# An antibody Fv against a DUF2255 protein from Agromyces

The target was a DUF2255 family protein from Agromyces, possibly a single domain of it. The site combined helices and loops, with a cluster of basic side chains beside a mostly nonpolar helical face.

Target sequence: MATDDDLTEFLRVTDVVRIVTTTRDGRTIATPIWAVDVDGASFIRSEYGHDAKWFRRATRNPGVGFETPAGIRAVELQVIDGADPLEAAVDEALRAKYGHRRASLAAMLTPLAHGTTQRVVPLGRPL

Starting Fv: VH: QVQLVQSGAEVKKPGSSVKVSCKASGYSFRRSAIEWVRQAPGQGLEWMGIIYPADGHTDYNQRFKGRVTITADESTSTAYMELSSLRSEDTAVYYCARHSVINGVLDVLWGQGTLVTVSS VL: DIVMTQTPLSLSVTPGQPASISCRSSQSLLNSYAKKSFHWYLQKPGQSPQLLIYEVSNRYSGVPDRFSGSGSGTDFTLKISRVEAEDVGVYYCMQIFKGPATFGQGTKLEIK

Every complex described here was modelled, so both contacts and binding outcomes are predictions rather than measurements. Binder residues are marked VH or VL, and unmarked residues belong to the target. Numbering is sequential along each chain. Each design was built on the best so far, the incumbent, and compared with it.

## Around the basic stretch, His100 to Arg102

The first design paired VH A33Q with VL S32M. VH Ala33 had rested against Arg102, and VL Ser32 against Val13. Predicted affinity was far lower, and no reliable binding mode emerged. Either larger side chain may have crowded its neighbours, but their effects could not be separated.

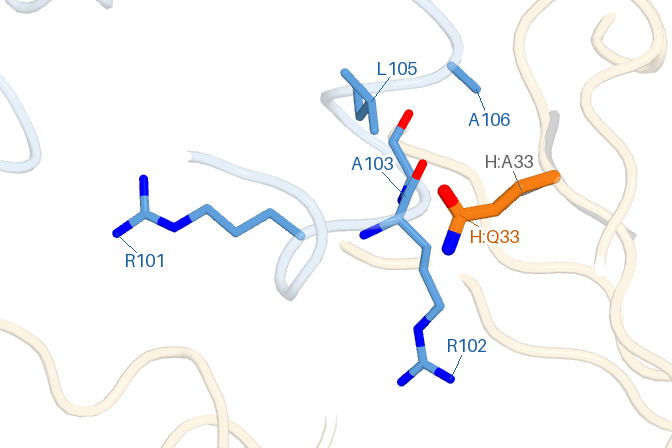
VH A33Q is laid onto the earlier pose near Arg102 and Ala103, with the old side chain gray, the new one orange and target residues blue. Here and below, any dashes link polar atoms that lie close in one sampled model; a bond that most other predictions lack is treated as absent in the text.

VL E55Y replaced a glutamate that lay against Arg101 and formed a salt bridge with it. The predicted loss was large. The Fv could not be placed with confidence, probably because a bulky neutral ring could not stand in for the charge partner of Arg101.

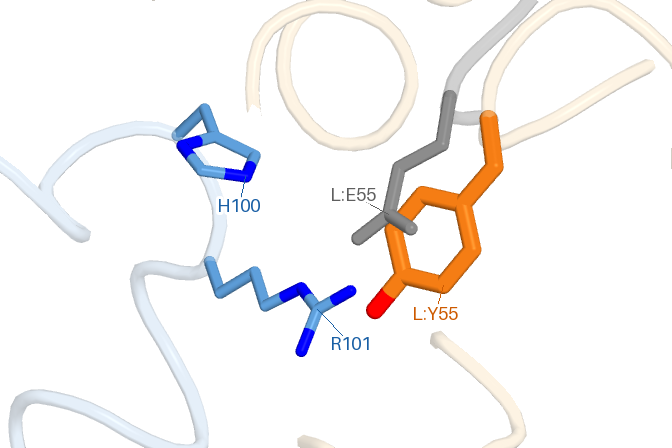
VL E55Y is superimposed on the earlier pose beside His100 and Arg101.

VL K36S changed a CDR-L1 lysine that only grazed His100. Predicted affinity was higher, and this design became the incumbent. The serine made no persistent contact, so the benefit plausibly came from removing a positive charge near a basic surface.

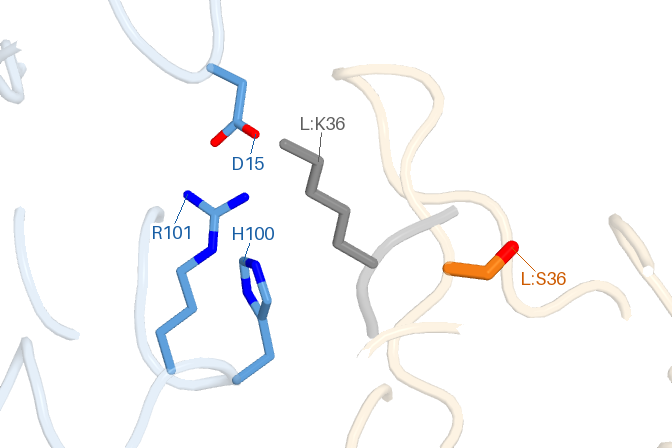
VL K36S is shown with Asp15, His100 and Arg101.

VL L30E and VL S37A came together. The leucine had no lasting contact with the target, while the serine sat against His100. The pair gave a predicted gain and was carried forward. VL Ala37 kept the His100 contact, and VL Glu30 stayed off the target. A more negative loop or a better fit at the histidine could explain the result, though neither substitution was tested alone.

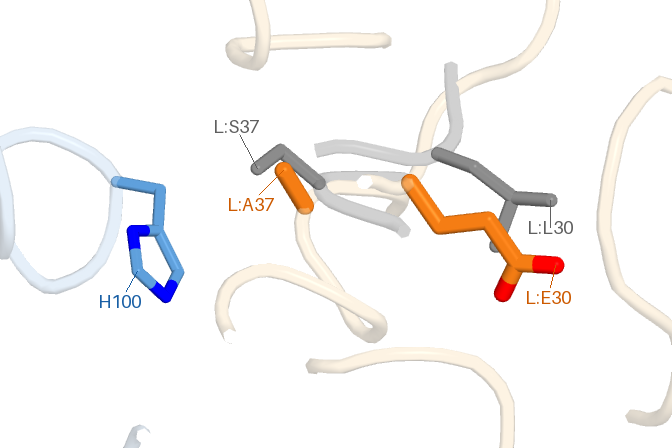
VL S37A and VL L30E are shown with His100.

In CDR-H3, VH H99V replaced a histidine lying against Arg102 and Ala103. Predicted affinity was lower. Valine reached both residues, and contacts appeared between VL Ser32 and Val13 and between VL Ala34 and His100, but VH Ala33 lost touch with Arg102. The shorter, branched side chain may have shaped the pocket around the arginine less well.

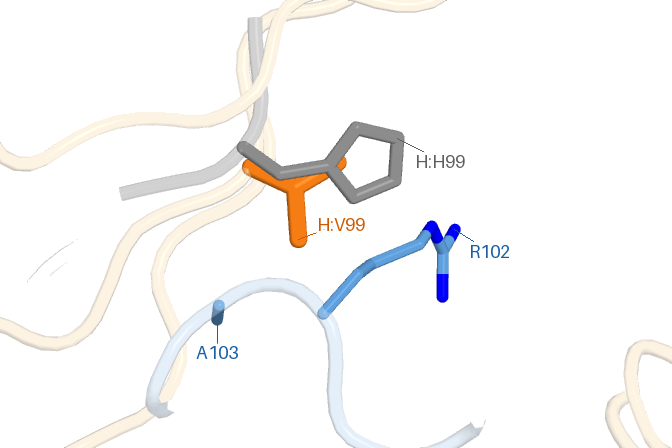
VH H99V appears beside Arg102 and Ala103.

The next design combined VH I50F with VL Y33R. The isoleucine had touched Arg102, and the tyrosine had covered Val13, Thr14, Asp15 and Lys97. A large predicted loss followed. VH Phe50 still met Arg102, but VL Arg33 reached only Asp15 and His100. Although VH Tyr52 picked up Arg95, VH Ala33 and VH His99 stopped packing against Arg102, and VL Ala37 left His100. Crowding at Arg102, loss of the tyrosine's broad surface, or both may have been responsible.

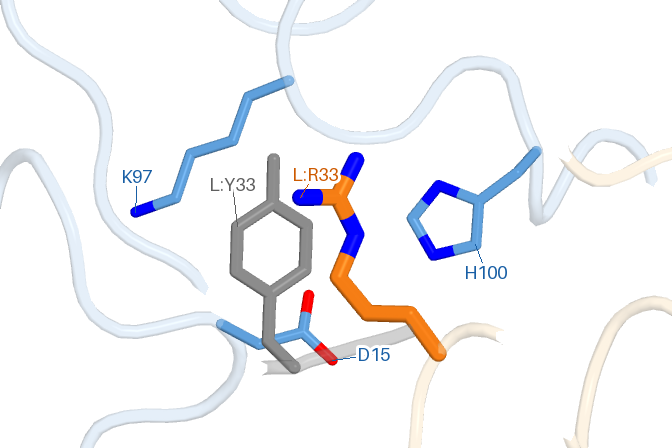
VL Y33R is shown with Asp15, Lys97 and His100, with the old binder laid onto the new pose.

## The Glu47 and His100 loops

VH R31K was paired with VL I96L. The arginine had formed a salt bridge with Glu47, and the isoleucine had leaned on His100 and Arg102. Predicted affinity came out lower. VL Leu96 kept both contacts, whereas VH Lys31 lost the bridge and merely brushed Ala103, Ala106 and Thr110. VH Glu35 also lost its packing against Arg102.

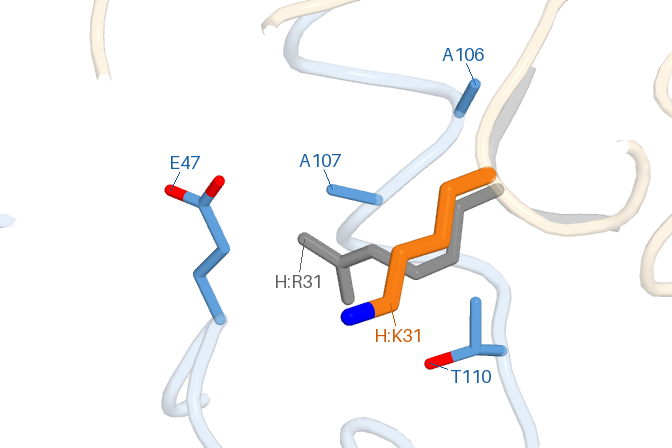
VH R31K is shown among Glu47, Ala106, Ala107 and Thr110.

VL I96L was then made alone, at the same contact with His100 and Arg102. Predicted affinity was essentially unchanged, and the incumbent stayed. Leucine preserved both contacts, which pointed to VH R31K as the source of the preceding loss. Lysine presumably lacked the reach or geometry to engage Glu47.

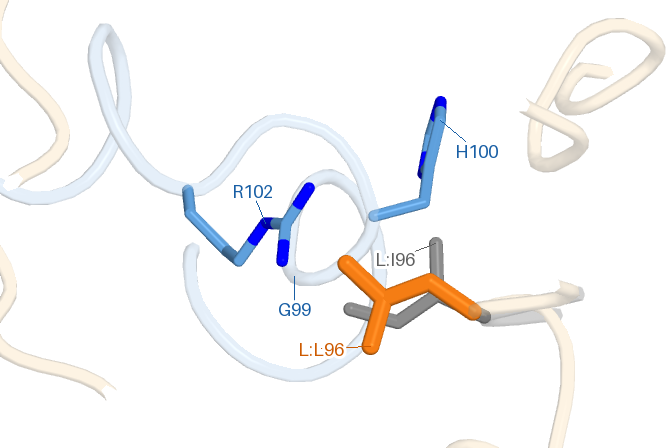
VL I96L appears with Gly99, His100 and Arg102.

Another design joined VL S36G, at a serine that skimmed His100 and Arg101, to VL I96T, at the isoleucine against His100 and Arg102. There was no clear predicted gain or loss, and neither substitution was kept. The glycine grazed His100, while the threonine retained both contacts and hydrogen-bonded to the His100 backbone. VH Arg30 picked up Pro111 and VL Ala34 picked up His100, but VH Glu35 and VH His99 lost packing against Arg102. These changes may have offset one another.

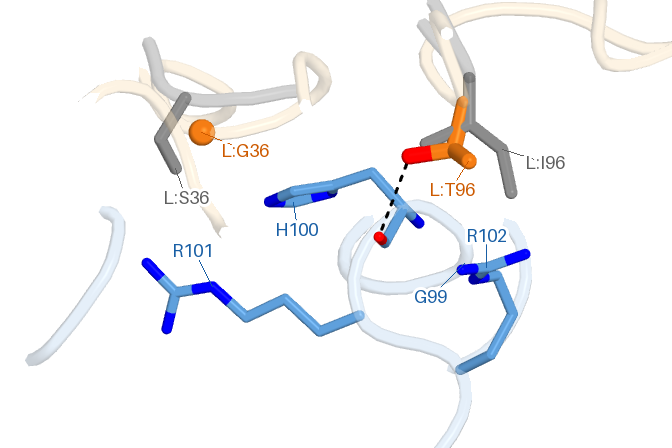
VL I96T and VL S36G are shown with Gly99, His100, Arg101 and Arg102.

VH G104L added a side chain where a CDR-H3 glycine had just reached Tyr48. The result was a predicted loss. Leucine did settle against Tyr48, so the contacts did not explain it. The loop may have relied on a backbone shape that glycine adopts more easily.

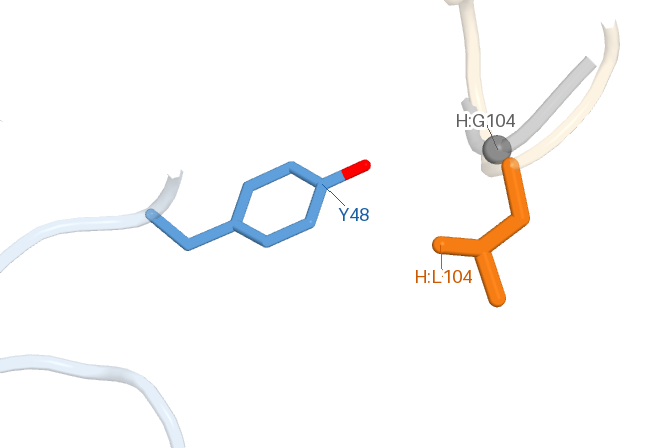
VH G104L is shown beside Tyr48.

## The Arg102 to Leu109 helix and its borders

VH Y52V replaced a CDR-H2 ring that spanned Arg102, Leu105, Ala106 and Leu109. Predicted affinity fell steeply, and the complex had no well-defined arrangement. Valine was probably too small to cover this face of the helix.

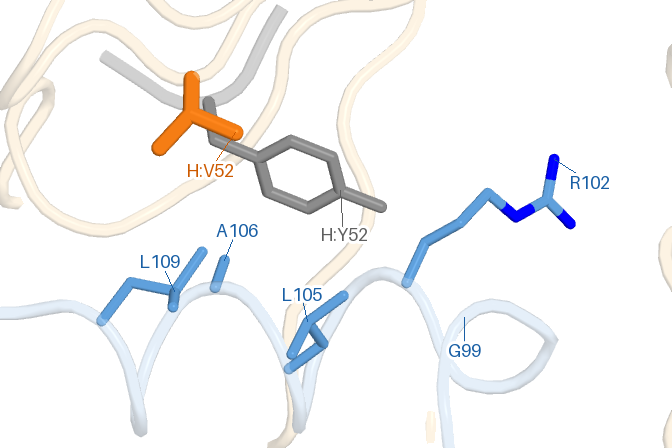
VH Y52V is laid onto the earlier pose near Arg102, Leu105, Ala106 and Leu109.

VH E35R reversed the charge of a glutamate that lay against Arg102 and formed a salt bridge with it. The predicted loss was large, with no dependable placement of the Fv. The likely cause was a bulky positive group put where the target's arginine had found its countercharge.

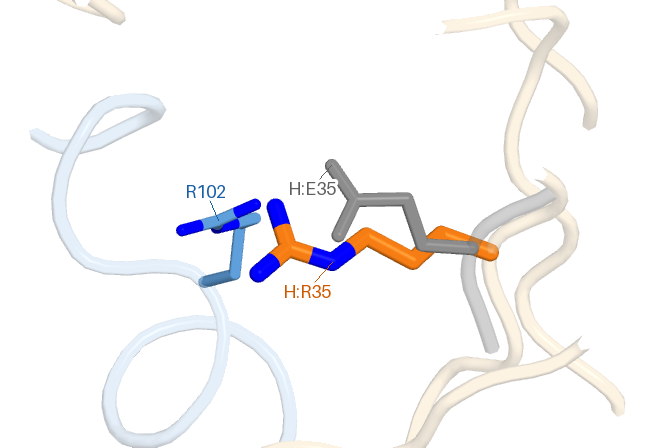
VH E35R is superimposed on the earlier pose next to Arg102.

VH R30L changed a CDR-H1 arginine in glancing contact with Ala106 and Thr110. Predicted affinity was higher, making this the new incumbent. Leucine touched the same residues just as lightly, and VL Ala34 came against His100. The local contacts offered little explanation, but shedding a positive charge may again have suited the basic site.

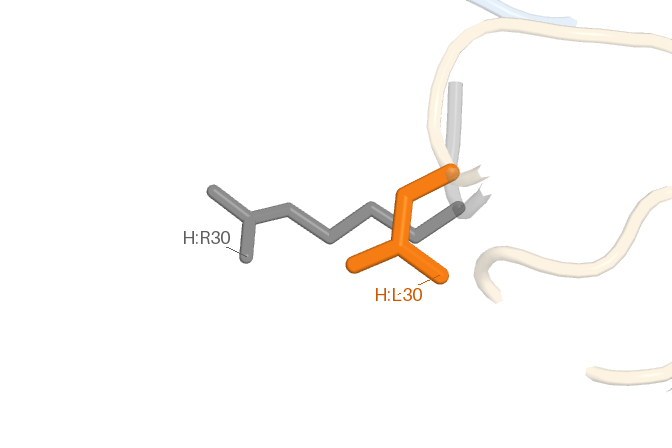
VH R30L is shown with no target residue close enough to be drawn.

VL A34G removed the methyl group that now rested on His100. This gave a predicted loss. Glycine made no stable contact, VL Ser32 lost its hydrogen bond to the Val13 backbone, and VH Glu35 no longer packed against Arg102. A new hydrogen bond from VL Tyr33 to the Arg12 backbone and packing of VL Glu55 against Arg101 did not compensate. Alanine may have both supplied a contact and steadied CDR-L1.

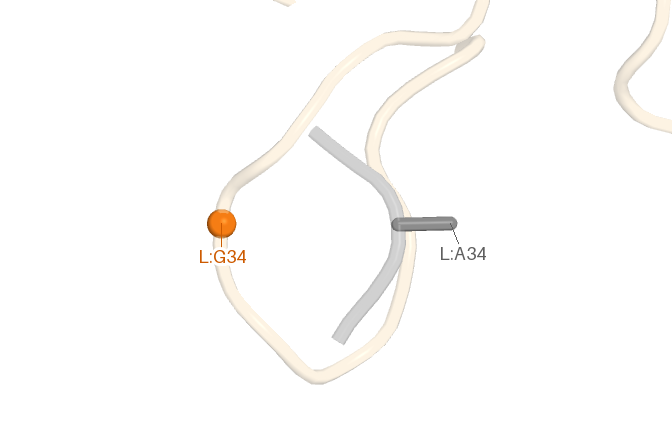
VL A34G is shown with the old binder laid onto the new pose and no target residue near enough to draw.

VH I50D put an acid in place of the isoleucine that flanked Arg102. Predicted affinity was lower. Aspartate formed a salt bridge with Arg102, but the nonpolar contact disappeared, as did the packing of VH Glu35 against that arginine. With a countercharge already present, burying a second carboxylate probably cost more than it returned.

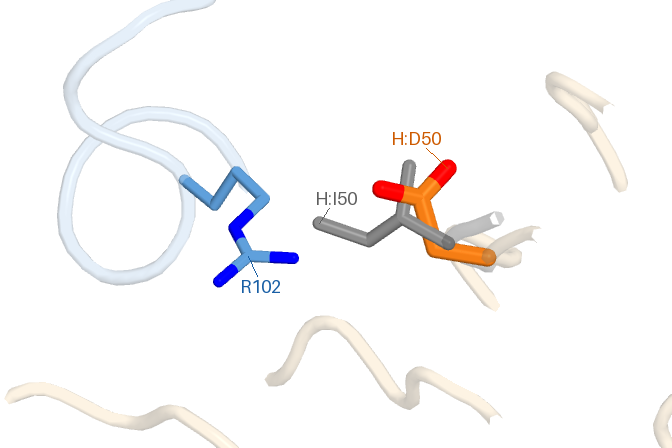
VH I50D appears beside Arg102.

VH Y52F removed the hydroxyl from the tyrosine lying across Arg102, Leu105, Ala106 and Leu109. Predicted affinity held about level, and the incumbent was retained. Phenylalanine gave up Arg102 but kept the nonpolar contacts. Taken with the valine result, this suggested that the ring mattered much more than the hydroxyl.

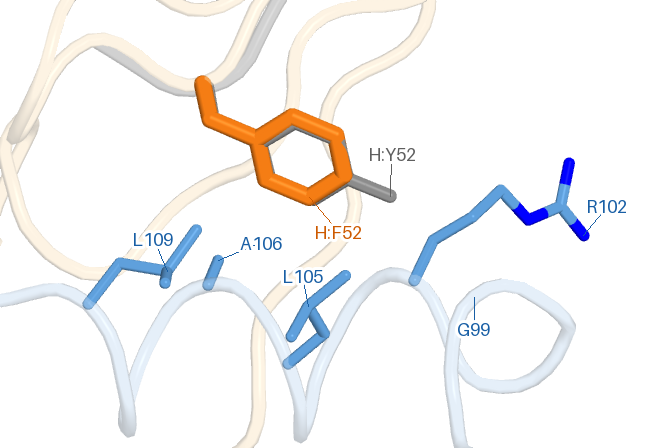
VH Y52F is shown with Arg102, Leu105, Ala106 and Leu109.

VH A54K lengthened a small side chain tucked against Leu109 and Thr110. Predicted affinity was far lower. Lysine touched Thr110 and Pro111 but not Leu109. VH Arg31 lost its hydrogen bond to the Glu47 backbone and VL Ala34 left His100, although VL Tyr41 gained a hydrogen bond to Arg102. A long, charged side chain probably fitted this snug spot poorly and shifted the wider interface.

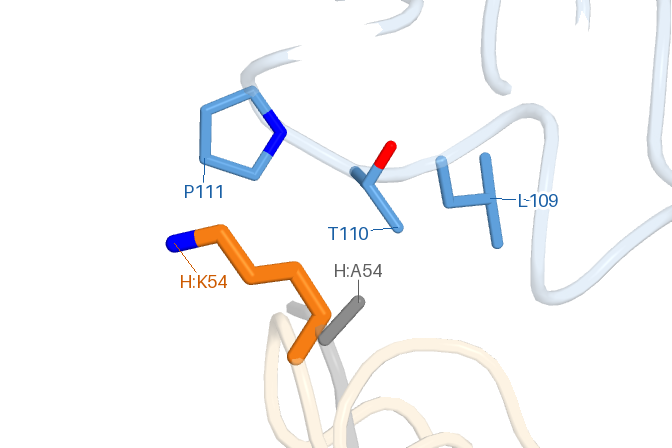
VH A54K is shown with Leu109, Thr110 and Pro111.

## The interface as a whole

The best design of the series carried VH R30L with VL L30E, K36S and S37A. Its predicted affinity was far higher than that of the starting Fv, and its interface was modelled with confidence.

Final Fv: VH: QVQLVQSGAEVKKPGSSVKVSCKASGYSFLRSAIEWVRQAPGQGLEWMGIIYPADGHTDYNQRFKGRVTITADESTSTAYMELSSLRSEDTAVYYCARHSVINGVLDVLWGQGTLVTVSS VL: DIVMTQTPLSLSVTPGQPASISCRSSQSLENSYAKSAFHWYLQKPGQSPQLLIYEVSNRYSGVPDRFSGSGSGTDFTLKISRVEAEDVGVYYCMQIFKGPATFGQGTKLEIK

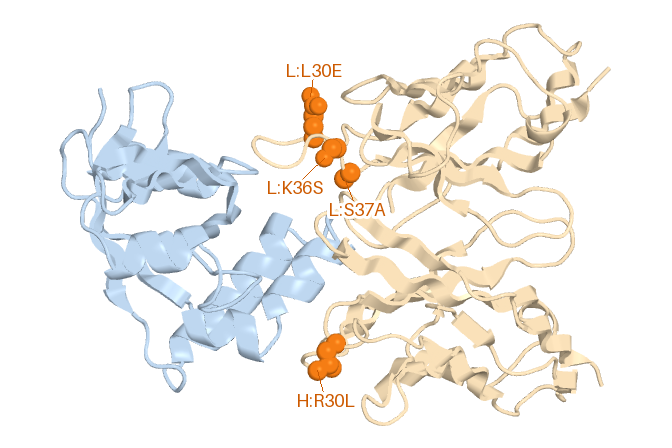
The whole final complex is shown with the target pale blue, the binder pale orange and the side chains that differ from the start as orange spheres.

The predictions favored a binder that enclosed Arg102, with an acid at VH Glu35, nonpolar packing from VH Ile50, a histidine at VH His99 and, less certainly, a small residue at VH Ala33. They also favored an acid at VL Glu55 to meet Arg101 and an arginine at VH Arg31 to reach Glu47. The nonpolar helix face was best served by an aromatic ring at VH Tyr52 and a small side chain at VH Ala54. On the other side, VL Ala34, VL Ala37 and the more tolerant VL Ile96 lined His100, while VL Tyr33, never varied alone, covered Val13 to Asp15.

Every predicted gain came with a less positive binder rim and left the central contacts in place. The modelled results argued against unpaired positive charge near this site, added bulk at VH Ala54 or VH Gly104, glycine at VL Ala34, and trading nonpolar packing around Arg102 for a second acid.